# Shaping a Minibinder for a Moritella viscosa S-layer Domain

An isoleucine sits in a loop of our target, an S-layer domain-containing protein from Moritella viscosa, and three helices of a 77-residue minibinder converge on it.

Target sequence: MTLGKAGDAPVASNINIDKLSPTVGELLTGTYDFTDIDGDLEGISTFKWYANNTEILGATGLTYTLLNTEEGKTITFSVMPVASTGTPLTGTEQKSQETDRVGI

Starting binder: SDEDFEYFVSEAQEVIEEMGLGAEEEEYFNAVLEAALEDEELKSIFSSFSEGQRDQMVYNLIRIVKRNVARLKELSQ

Predicted complex (target, then binder):
């Protein structure tokens, strides 16, 4: 299989959240691996957080502090990998597993 | 808008300069952002950013840049 011939997109993998059973007020940290078959370095990758599979508007950092609005919902973290050079710069969004429902 | 993204890029460059991380980090950071200015998908995403989202993105970019500069320094030894 010769993925990524002309203009390979970057790839994010191993998308995780550092806490599986989080509670309101906790800081969650997302982690991931970046690879590019052409060897390009990571560029301006973007991140999202989801509650019950709905994007949490404004939550675009590598970390997110849970608010009361997330109580009872599962949390997912995602990465859209971006290379520093090449075409295309952007790869496919990849999501973490869901956390347990956010406790109090 | 394109103007919002250009402003974000300018703010991010000022933050990294004020942090005093080093010339290599600043050069890499600037090169990455200049390449991103040419990408319509990234422009669309960033044109809607709030001030809080910009702060998060600057922090995330700094982490990414530092990791890659450290790796480049290791490879040059």
């Amino acid at each position: 299989m010769t993925l990524g011939k002309a203009g390979d997109a970057p790839v994010a993998s191993n998308i995780n959240i550092d806490k599986l059973s989080p509670t309101v007020g906790e800081l969650l940290t997302g982690t991931y691996d970046f690879t590019d078959i052409d060897g390009d370095l990571e560029g301006i990758s973007t991140f999202k957080w989801y509650a019950n599979n709905t994007e949490i508007l404004g939550a675009t950092g590598l970390t997110y502090t849970l608010l009361n609005t997330e109580e009872g919902k599962t949390i997912t973290f995602s990465v859209m990998p971006v290379a520093s050079t090449g075409t295309p710069l952007t790869g496919t969004e990849q999501k973490s597993q869901e956390t347990d429902r956010v406790g109090i | 808008s394109d103007e919002d993204f250009e402003y974000f890029v300018s703010e991010a460059q000022e933050v990294i300069e004020e942090m005093g991380l080093g010339a290599e980090e600043e050069e890499y950071f600037n090169a990455v952002l200049e390449a991103a200015l040419e990408d319509e998908e990234l422009k669309s995403i960033f044109s809607s950013f709030s001030e809080g989202q910009r702060d998060q993105m600057v922090y995330n970019l700094i982490r990414i840049v530092k990791r890659n500069v450290a790796r480049l320094k290791e490879l040059s030894q």

That residue, target Ile44, meets binder Val32 in helix 2, Phe46 in helix 3, and Met57 and Leu61 in helix 4. Helix 4 also runs along target Gly58 to Leu62, while helix 3 reaches target Met80, Val82, Leu89 and Thr90.

All structures and outcomes here come from computed comparisons of modelled interfaces, with nothing measured. Each step modifies the best design so far, the working design, and is judged against it.

## 1. R63T

Binder Arg63, in helix 4, rests against target Leu62. If R63T is introduced, the predicted verdict for binding is improvement. Threonine keeps that contact, so a short, uncharged side chain may suit the leucine better than a long, flexible one. R63T joins the working design.

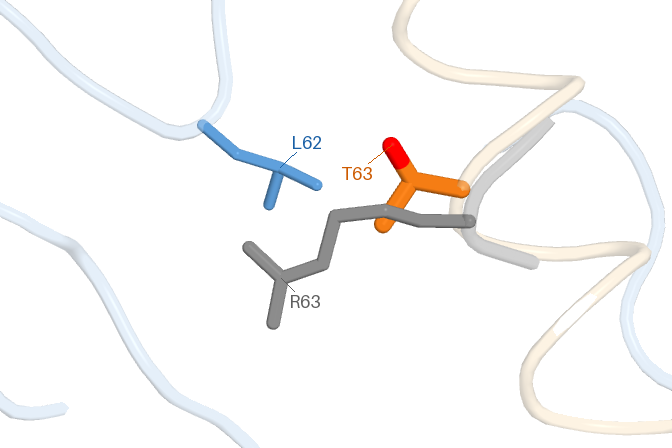
R63T beside target Leu62, with the old side chain gray, the new one orange and the target blue. The close-ups each come from a single predicted structure, whose polar contacts are dashed; the discussion ignores those that don't recur across predictions.

## 2. E6R/K43G/G52S/Q56D

Binder Gln56, in helix 4, touches target Gly61; Glu6, Lys43 and Gly52 have no stable contacts. Due to these substitutions, the modelled interaction is reinforced. Asp56 hydrogen-bonds to target Thr60 and the backbone of Thr60 and Gly61, and binder Asn60 gains a backbone bond to target Leu62. A carboxylate plausibly suits this loop, although no substitution is isolated. All four carry forward.

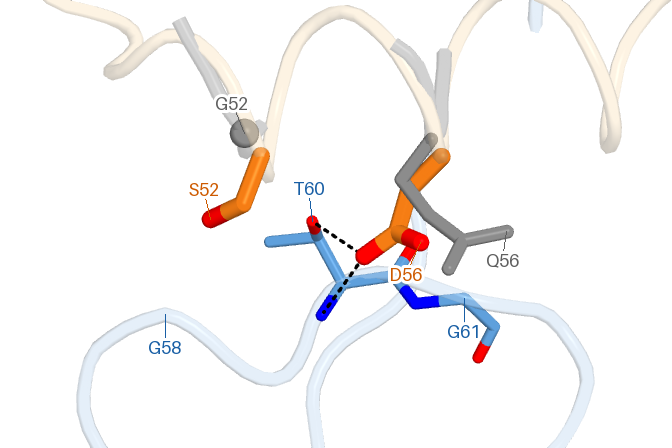
Q56D and G52S near target Gly58, Thr60 and Gly61.

## 3. L61K

Binder Leu61, in helix 4, lies against target Ile44. For the L61K variant, predicted binding deteriorates sharply. No reliable complex emerges, probably because lysine puts a charge into a hydrophobic contact. Leucine stays.

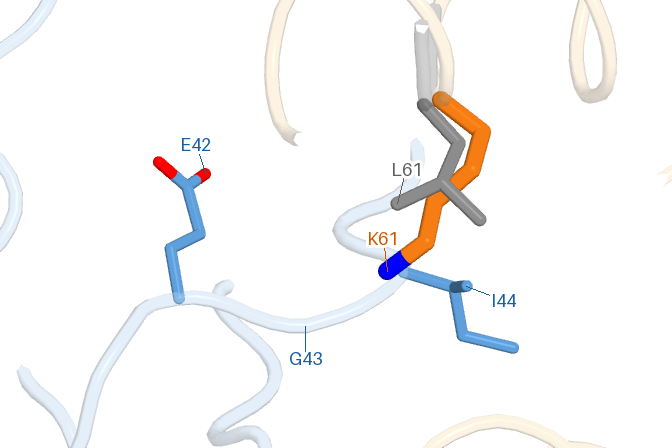
L61K near target Glu42, Gly43 and Ile44.

## 4. E41N/L42I/F46R/I64V

Binder Glu41 hydrogen-bonds to target Thr90, Leu42 covers target Val82, Leu89 and Thr90, Phe46 meets target Ile44 and Thr46, and Ile64 touches target Glu42. Carrying these substitutions, the binder is expected to attach far less firmly. The model finds no convincing placement. Arginine beside target Ile44 is a reasonable but unconfirmed suspect. We discard the set.

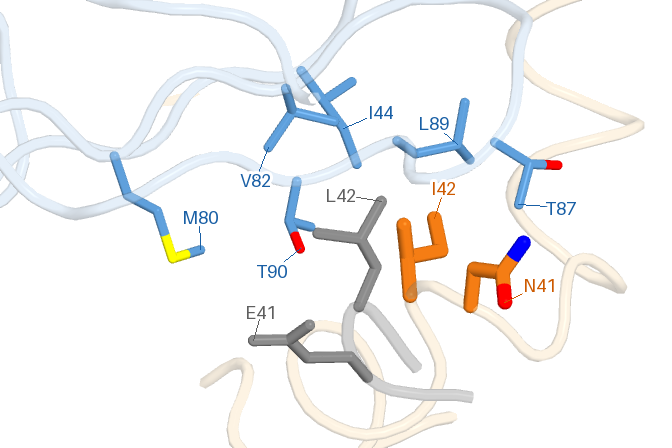
L42I and E41N near target Val82, Leu89 and Thr90.

## 5. L33A/E41S/Q53A/L72Q

Binder Leu33 grazes target Ile44, Glu41 bonds to target Thr90, Gln53 lies on target Gly58 and Thr60, and Leu72 meets target Leu41. With this set, the computed verdict is severe impairment. All four contacts dwindle, and binder Phe46 and Met57 leave target Ile44. The losses may add up, and the set is dropped.

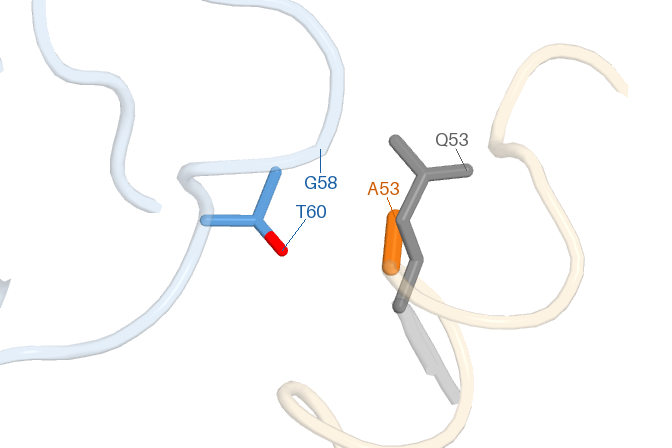
Q53A beside target Gly58 and Thr60.

## 6. M19L/D56N

Binder Met19, in helix 1, makes no lasting contact; Asp56 grips target Thr60 and Gly61. Due to M19L/D56N, the predicted interaction is undermined. Asn56 still bonds to Thr60 but loses the backbone bonds, perhaps because its amide is a weaker acceptor. M19L could also contribute, and neither is kept.

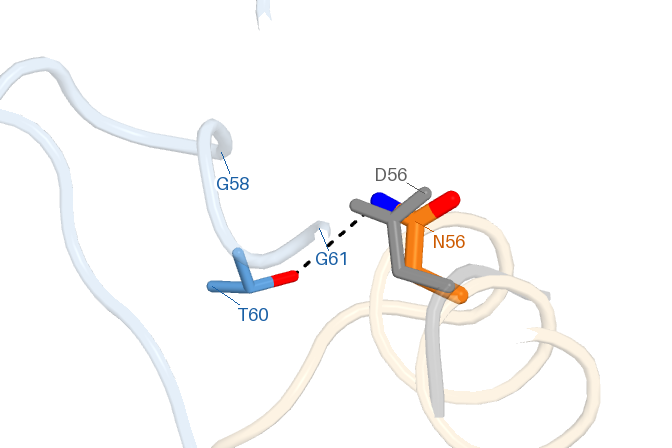
D56N near target Gly58, Thr60 and Gly61.

## 7. E18R

Binder Glu18, in helix 1, lies away from the target. For the E18R variant, predicted binding persists essentially unchanged. Arginine finds no partner either, which likely makes the charge reversal harmless. We retain Glu18.

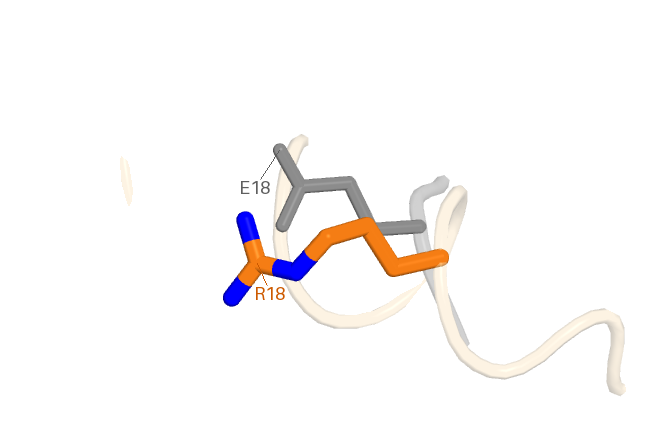
E18R, with no target residue close enough to draw.

## 8. E27V

Binder Glu27, in helix 2, has no stable target contact. Carrying E27V, the binder is expected to attach about as firmly. Valine is likewise out of the target's reach, and the working design stands.

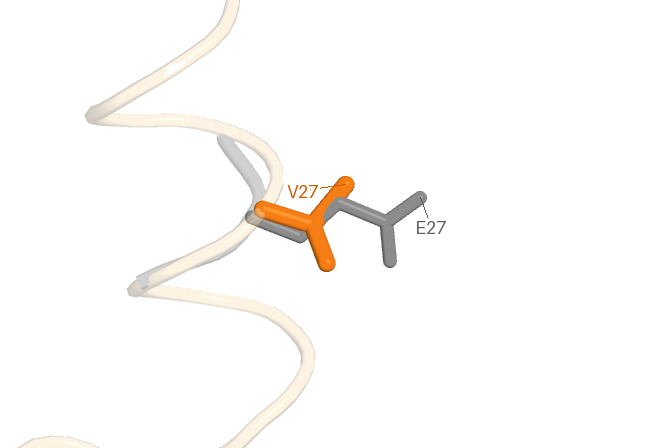
E27V, with no target residue near enough to show.

## 9. S52E/D56N

Binder Ser52, in helix 4, has no regular partner, while Asp56 bonds to the target's Thr60–Gly61 loop. If S52E/D56N is introduced, the predicted verdict is little change. Asn56 again lacks the backbone bonds, though it touches Gly61 this time. Those bonds thus appear dispensable here, so step 6 cannot simply be blamed on their loss. The pair is not adopted.

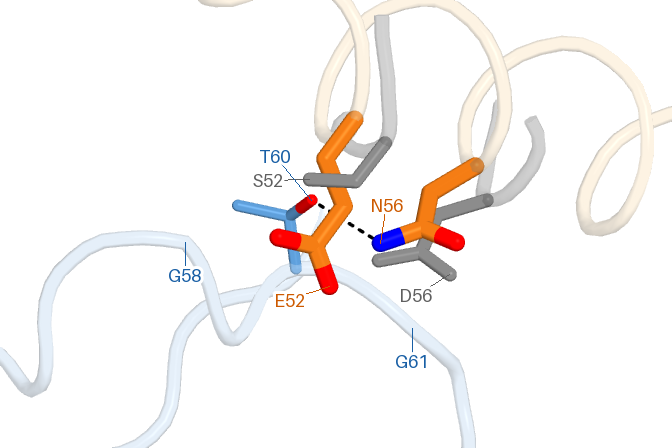
D56N and S52E near target Gly58, Thr60 and Gly61.

## 10. V32Y

Binder Val32 nestles against target Gly43, Ile44 and Ser84. Due to V32Y, the modelled interaction is badly undermined. The tyrosine bonds to the Ile44 backbone but no longer packs against that residue, and binder Tyr28 loses its bond to the target Glu42 backbone. The ring is probably too bulky, so valine stays.

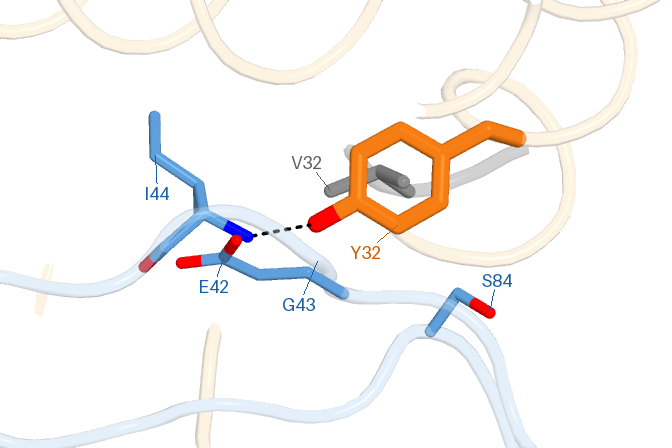
V32Y among target Glu42, Gly43, Ile44 and Ser84.

## 11. M57S

Binder Met57 leans on target Ile44. For the M57S variant, computed binding remains about level. Serine only brushes the isoleucine, suggesting that the other hydrophobic neighbors suffice. Methionine is retained.

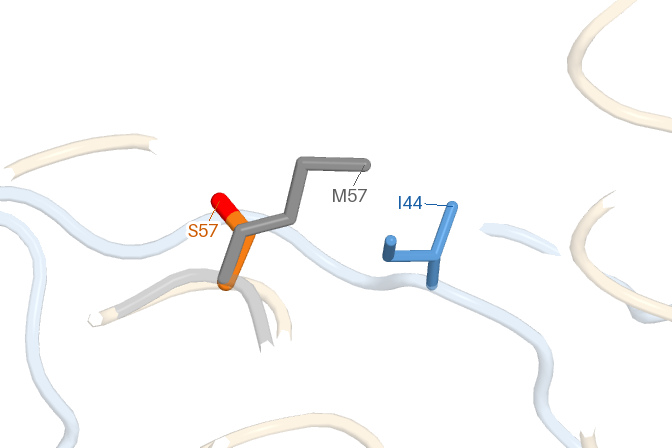
M57S beside target Ile44.

## 12. Q53L

Binder Gln53, in helix 4, lies across target Gly58 and Thr60. Carrying Q53L, the binder is predicted to attach much less firmly. Leucine touches both, but binder Asp56 loses hold of target Gly61. A branched, nonpolar side chain may sit poorly on this polar loop and disturb its neighbor. Glutamine stays.

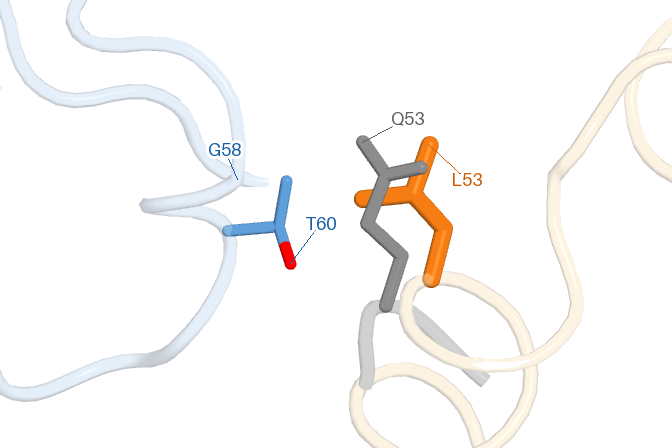
Q53L against target Gly58 and Thr60.

## 13. L42A/I64V

Binder Leu42 covers target Val82, Leu89 and Thr90, and Ile64 touches target Glu42. With L42A/I64V, the computed verdict is no real change. Ala42 only skims Leu89, while Val64 keeps its contact. Binder Glu41 shifts toward target Pro88 and Leu89, possibly compensating. The pair is set aside.

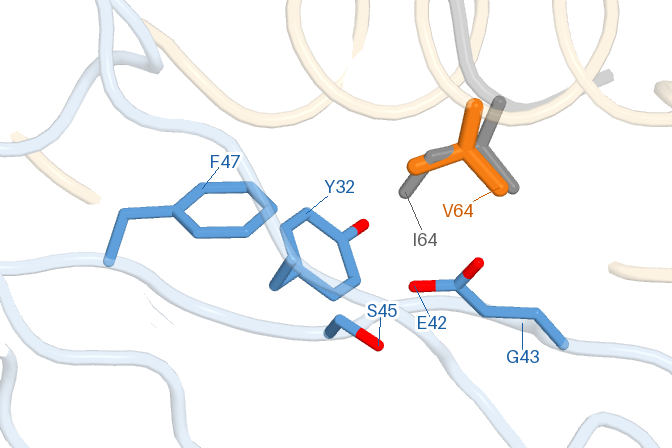
I64V near target Tyr32, Glu42 and Phe47.

## 14. E41A

Binder Glu41, in helix 3, hydrogen-bonds to target Thr90. Under E41A, the predicted interaction is essentially undisturbed. Alanine loses the contact, so the bond probably adds little, as is common where water competes. The working design stands.

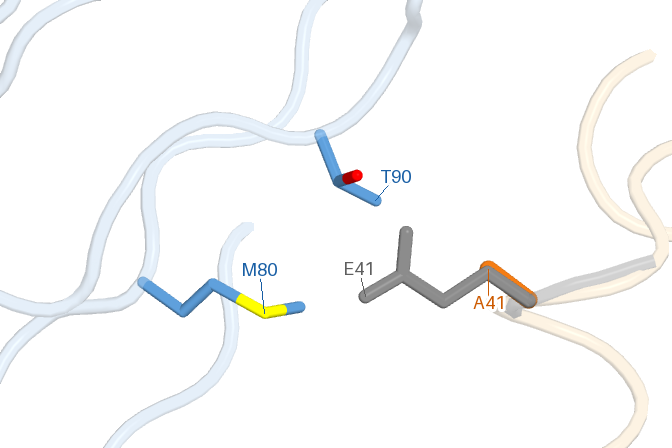
E41A near target Met80 and Thr90.

## 15. I45E

Binder Ile45, in helix 3, sits against target Met80. For the I45E variant, predicted binding holds roughly steady. Glutamate has no lasting partner, and binder Asp39 loses target Leu89, while Ile64 regains target Phe47. The helix 3 edge seems forgiving. We retain isoleucine.

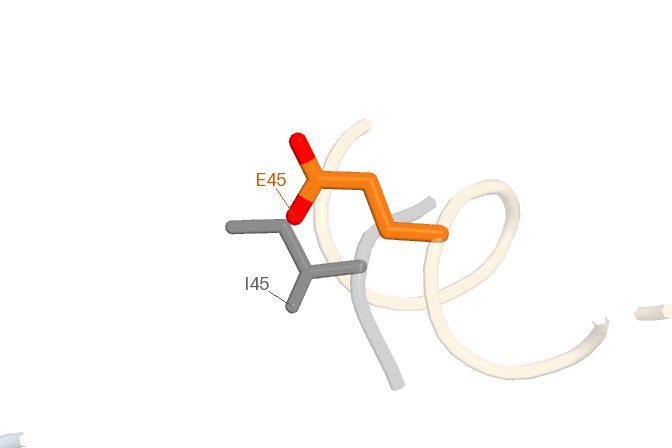
I45E, with the old binder laid onto the new pose and no target residue close enough to draw.

## 16. Y28F/E41A/F46L/L72Q

Binder Tyr28 bonds to the target Glu42 backbone and, like Leu72, touches target Leu41. Glu41 meets target Thr90, and Phe46 meets target Ile44 and Thr46. Carrying these substitutions, the binder is expected to attach less firmly. Phe28 loses the hydrogen bond, Ala41 loses Thr90, Leu46 loses Thr46, and Gln72 keeps its contact. Since E41A alone is tolerated, suspicion falls on the other three. None is kept.

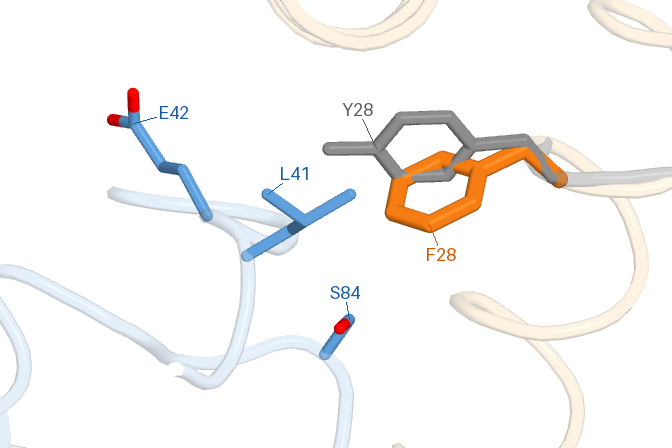
Y28F near target Leu41, Glu42 and Ser84.

## 17. E27V/E41R

Binder Glu27 has no steady partner, and Glu41 bonds to target Thr90. If E27V/E41R is introduced, the predicted verdict is improvement. Arg41 lies against Thr90 without that bond, binder Leu42 replaces Phe46 on target Ile44, and Ile64 reaches target Phe47. E27V alone is neutral, which points to arginine, perhaps through its long side chain or its charge opposite an acidic target. Both carry forward.

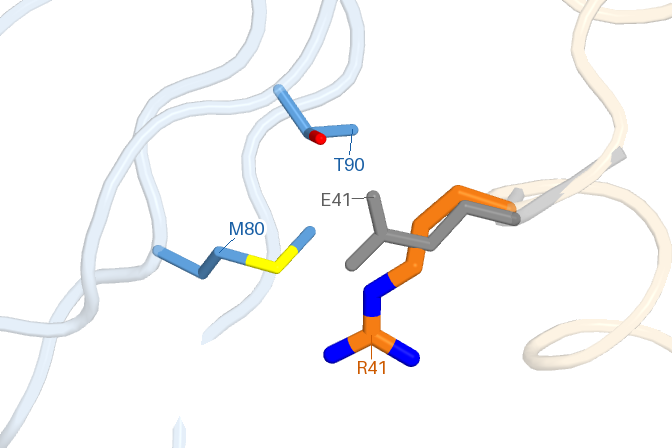
E41R near target Met80 and Thr90.

## 18. V32M/F49M

Binder Val32 contacts target Gly43, Ile44 and Ser84, while Phe49, in a loop, grazes target Thr60. Due to V32M/F49M, the modelled interaction is severely undermined. Met49 has no stable contact, binder Met32, Met57 and Leu61 all lose target Ile44, and Tyr28 loses its backbone bond. The echo of step 10 suggests crowding at position 32, though F49M may contribute. Both are discarded.

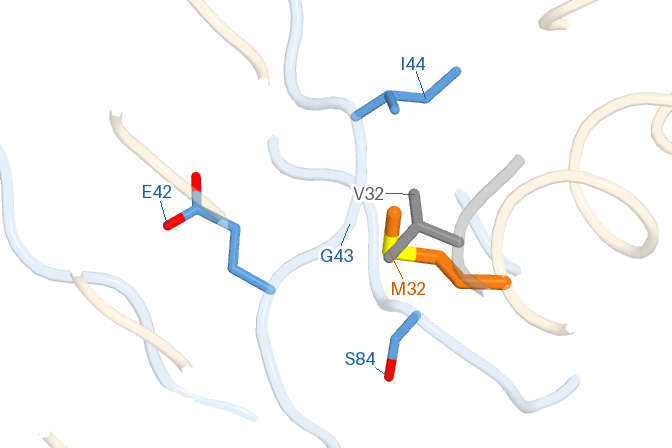
V32M among target Glu42, Gly43, Ile44 and Ser84.

## What the target wants

The best design comes from step 17 and carries E6R/E27V/E41R/K43G/G52S/Q56D/R63T. Its interface is modelled with confidence, and its predicted binding is far better than the starting binder's.

Final binder: SDEDFRYFVSEAQEVIEEMGLGAEEEVYFNAVLEAALEDERLGSIFSSFSESQRDDMVYNLITIVKRNVARLKELSQ

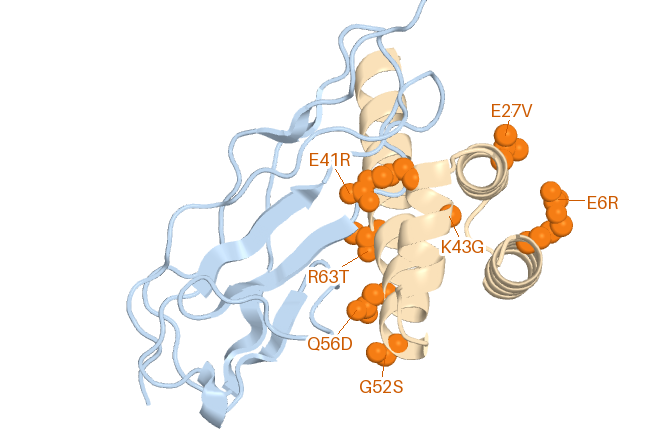
The final complex, with the target pale blue, the binder pale orange and the side chains that differ from the start as orange spheres.

Around target Ile44, the predictions favor a compact valine at binder position 32 and a hydrophobic leucine at 61. Nearby, binder Tyr28 bonds to the target Glu42 backbone, and Leu72 covers target Leu41. Binder Arg67, never varied, forms a salt bridge with target Glu42 and a hydrogen bond with target Tyr32.

Along target Gly58 to Leu62, they favor polar binder residues: Gln53, Thr63 and Asp56, although asparagine at 56 is tolerated in one setting. The untested Asn60 adds backbone bonds. Opposite target Thr90, binder Arg41 appears preferable to glutamate, while positions 42, 45 and 57 accept smaller or more polar residues without predicted gain.

The predictions argue against bulk at binder position 32, lysine at 61 and leucine at 53, and against trimming several contacts at once.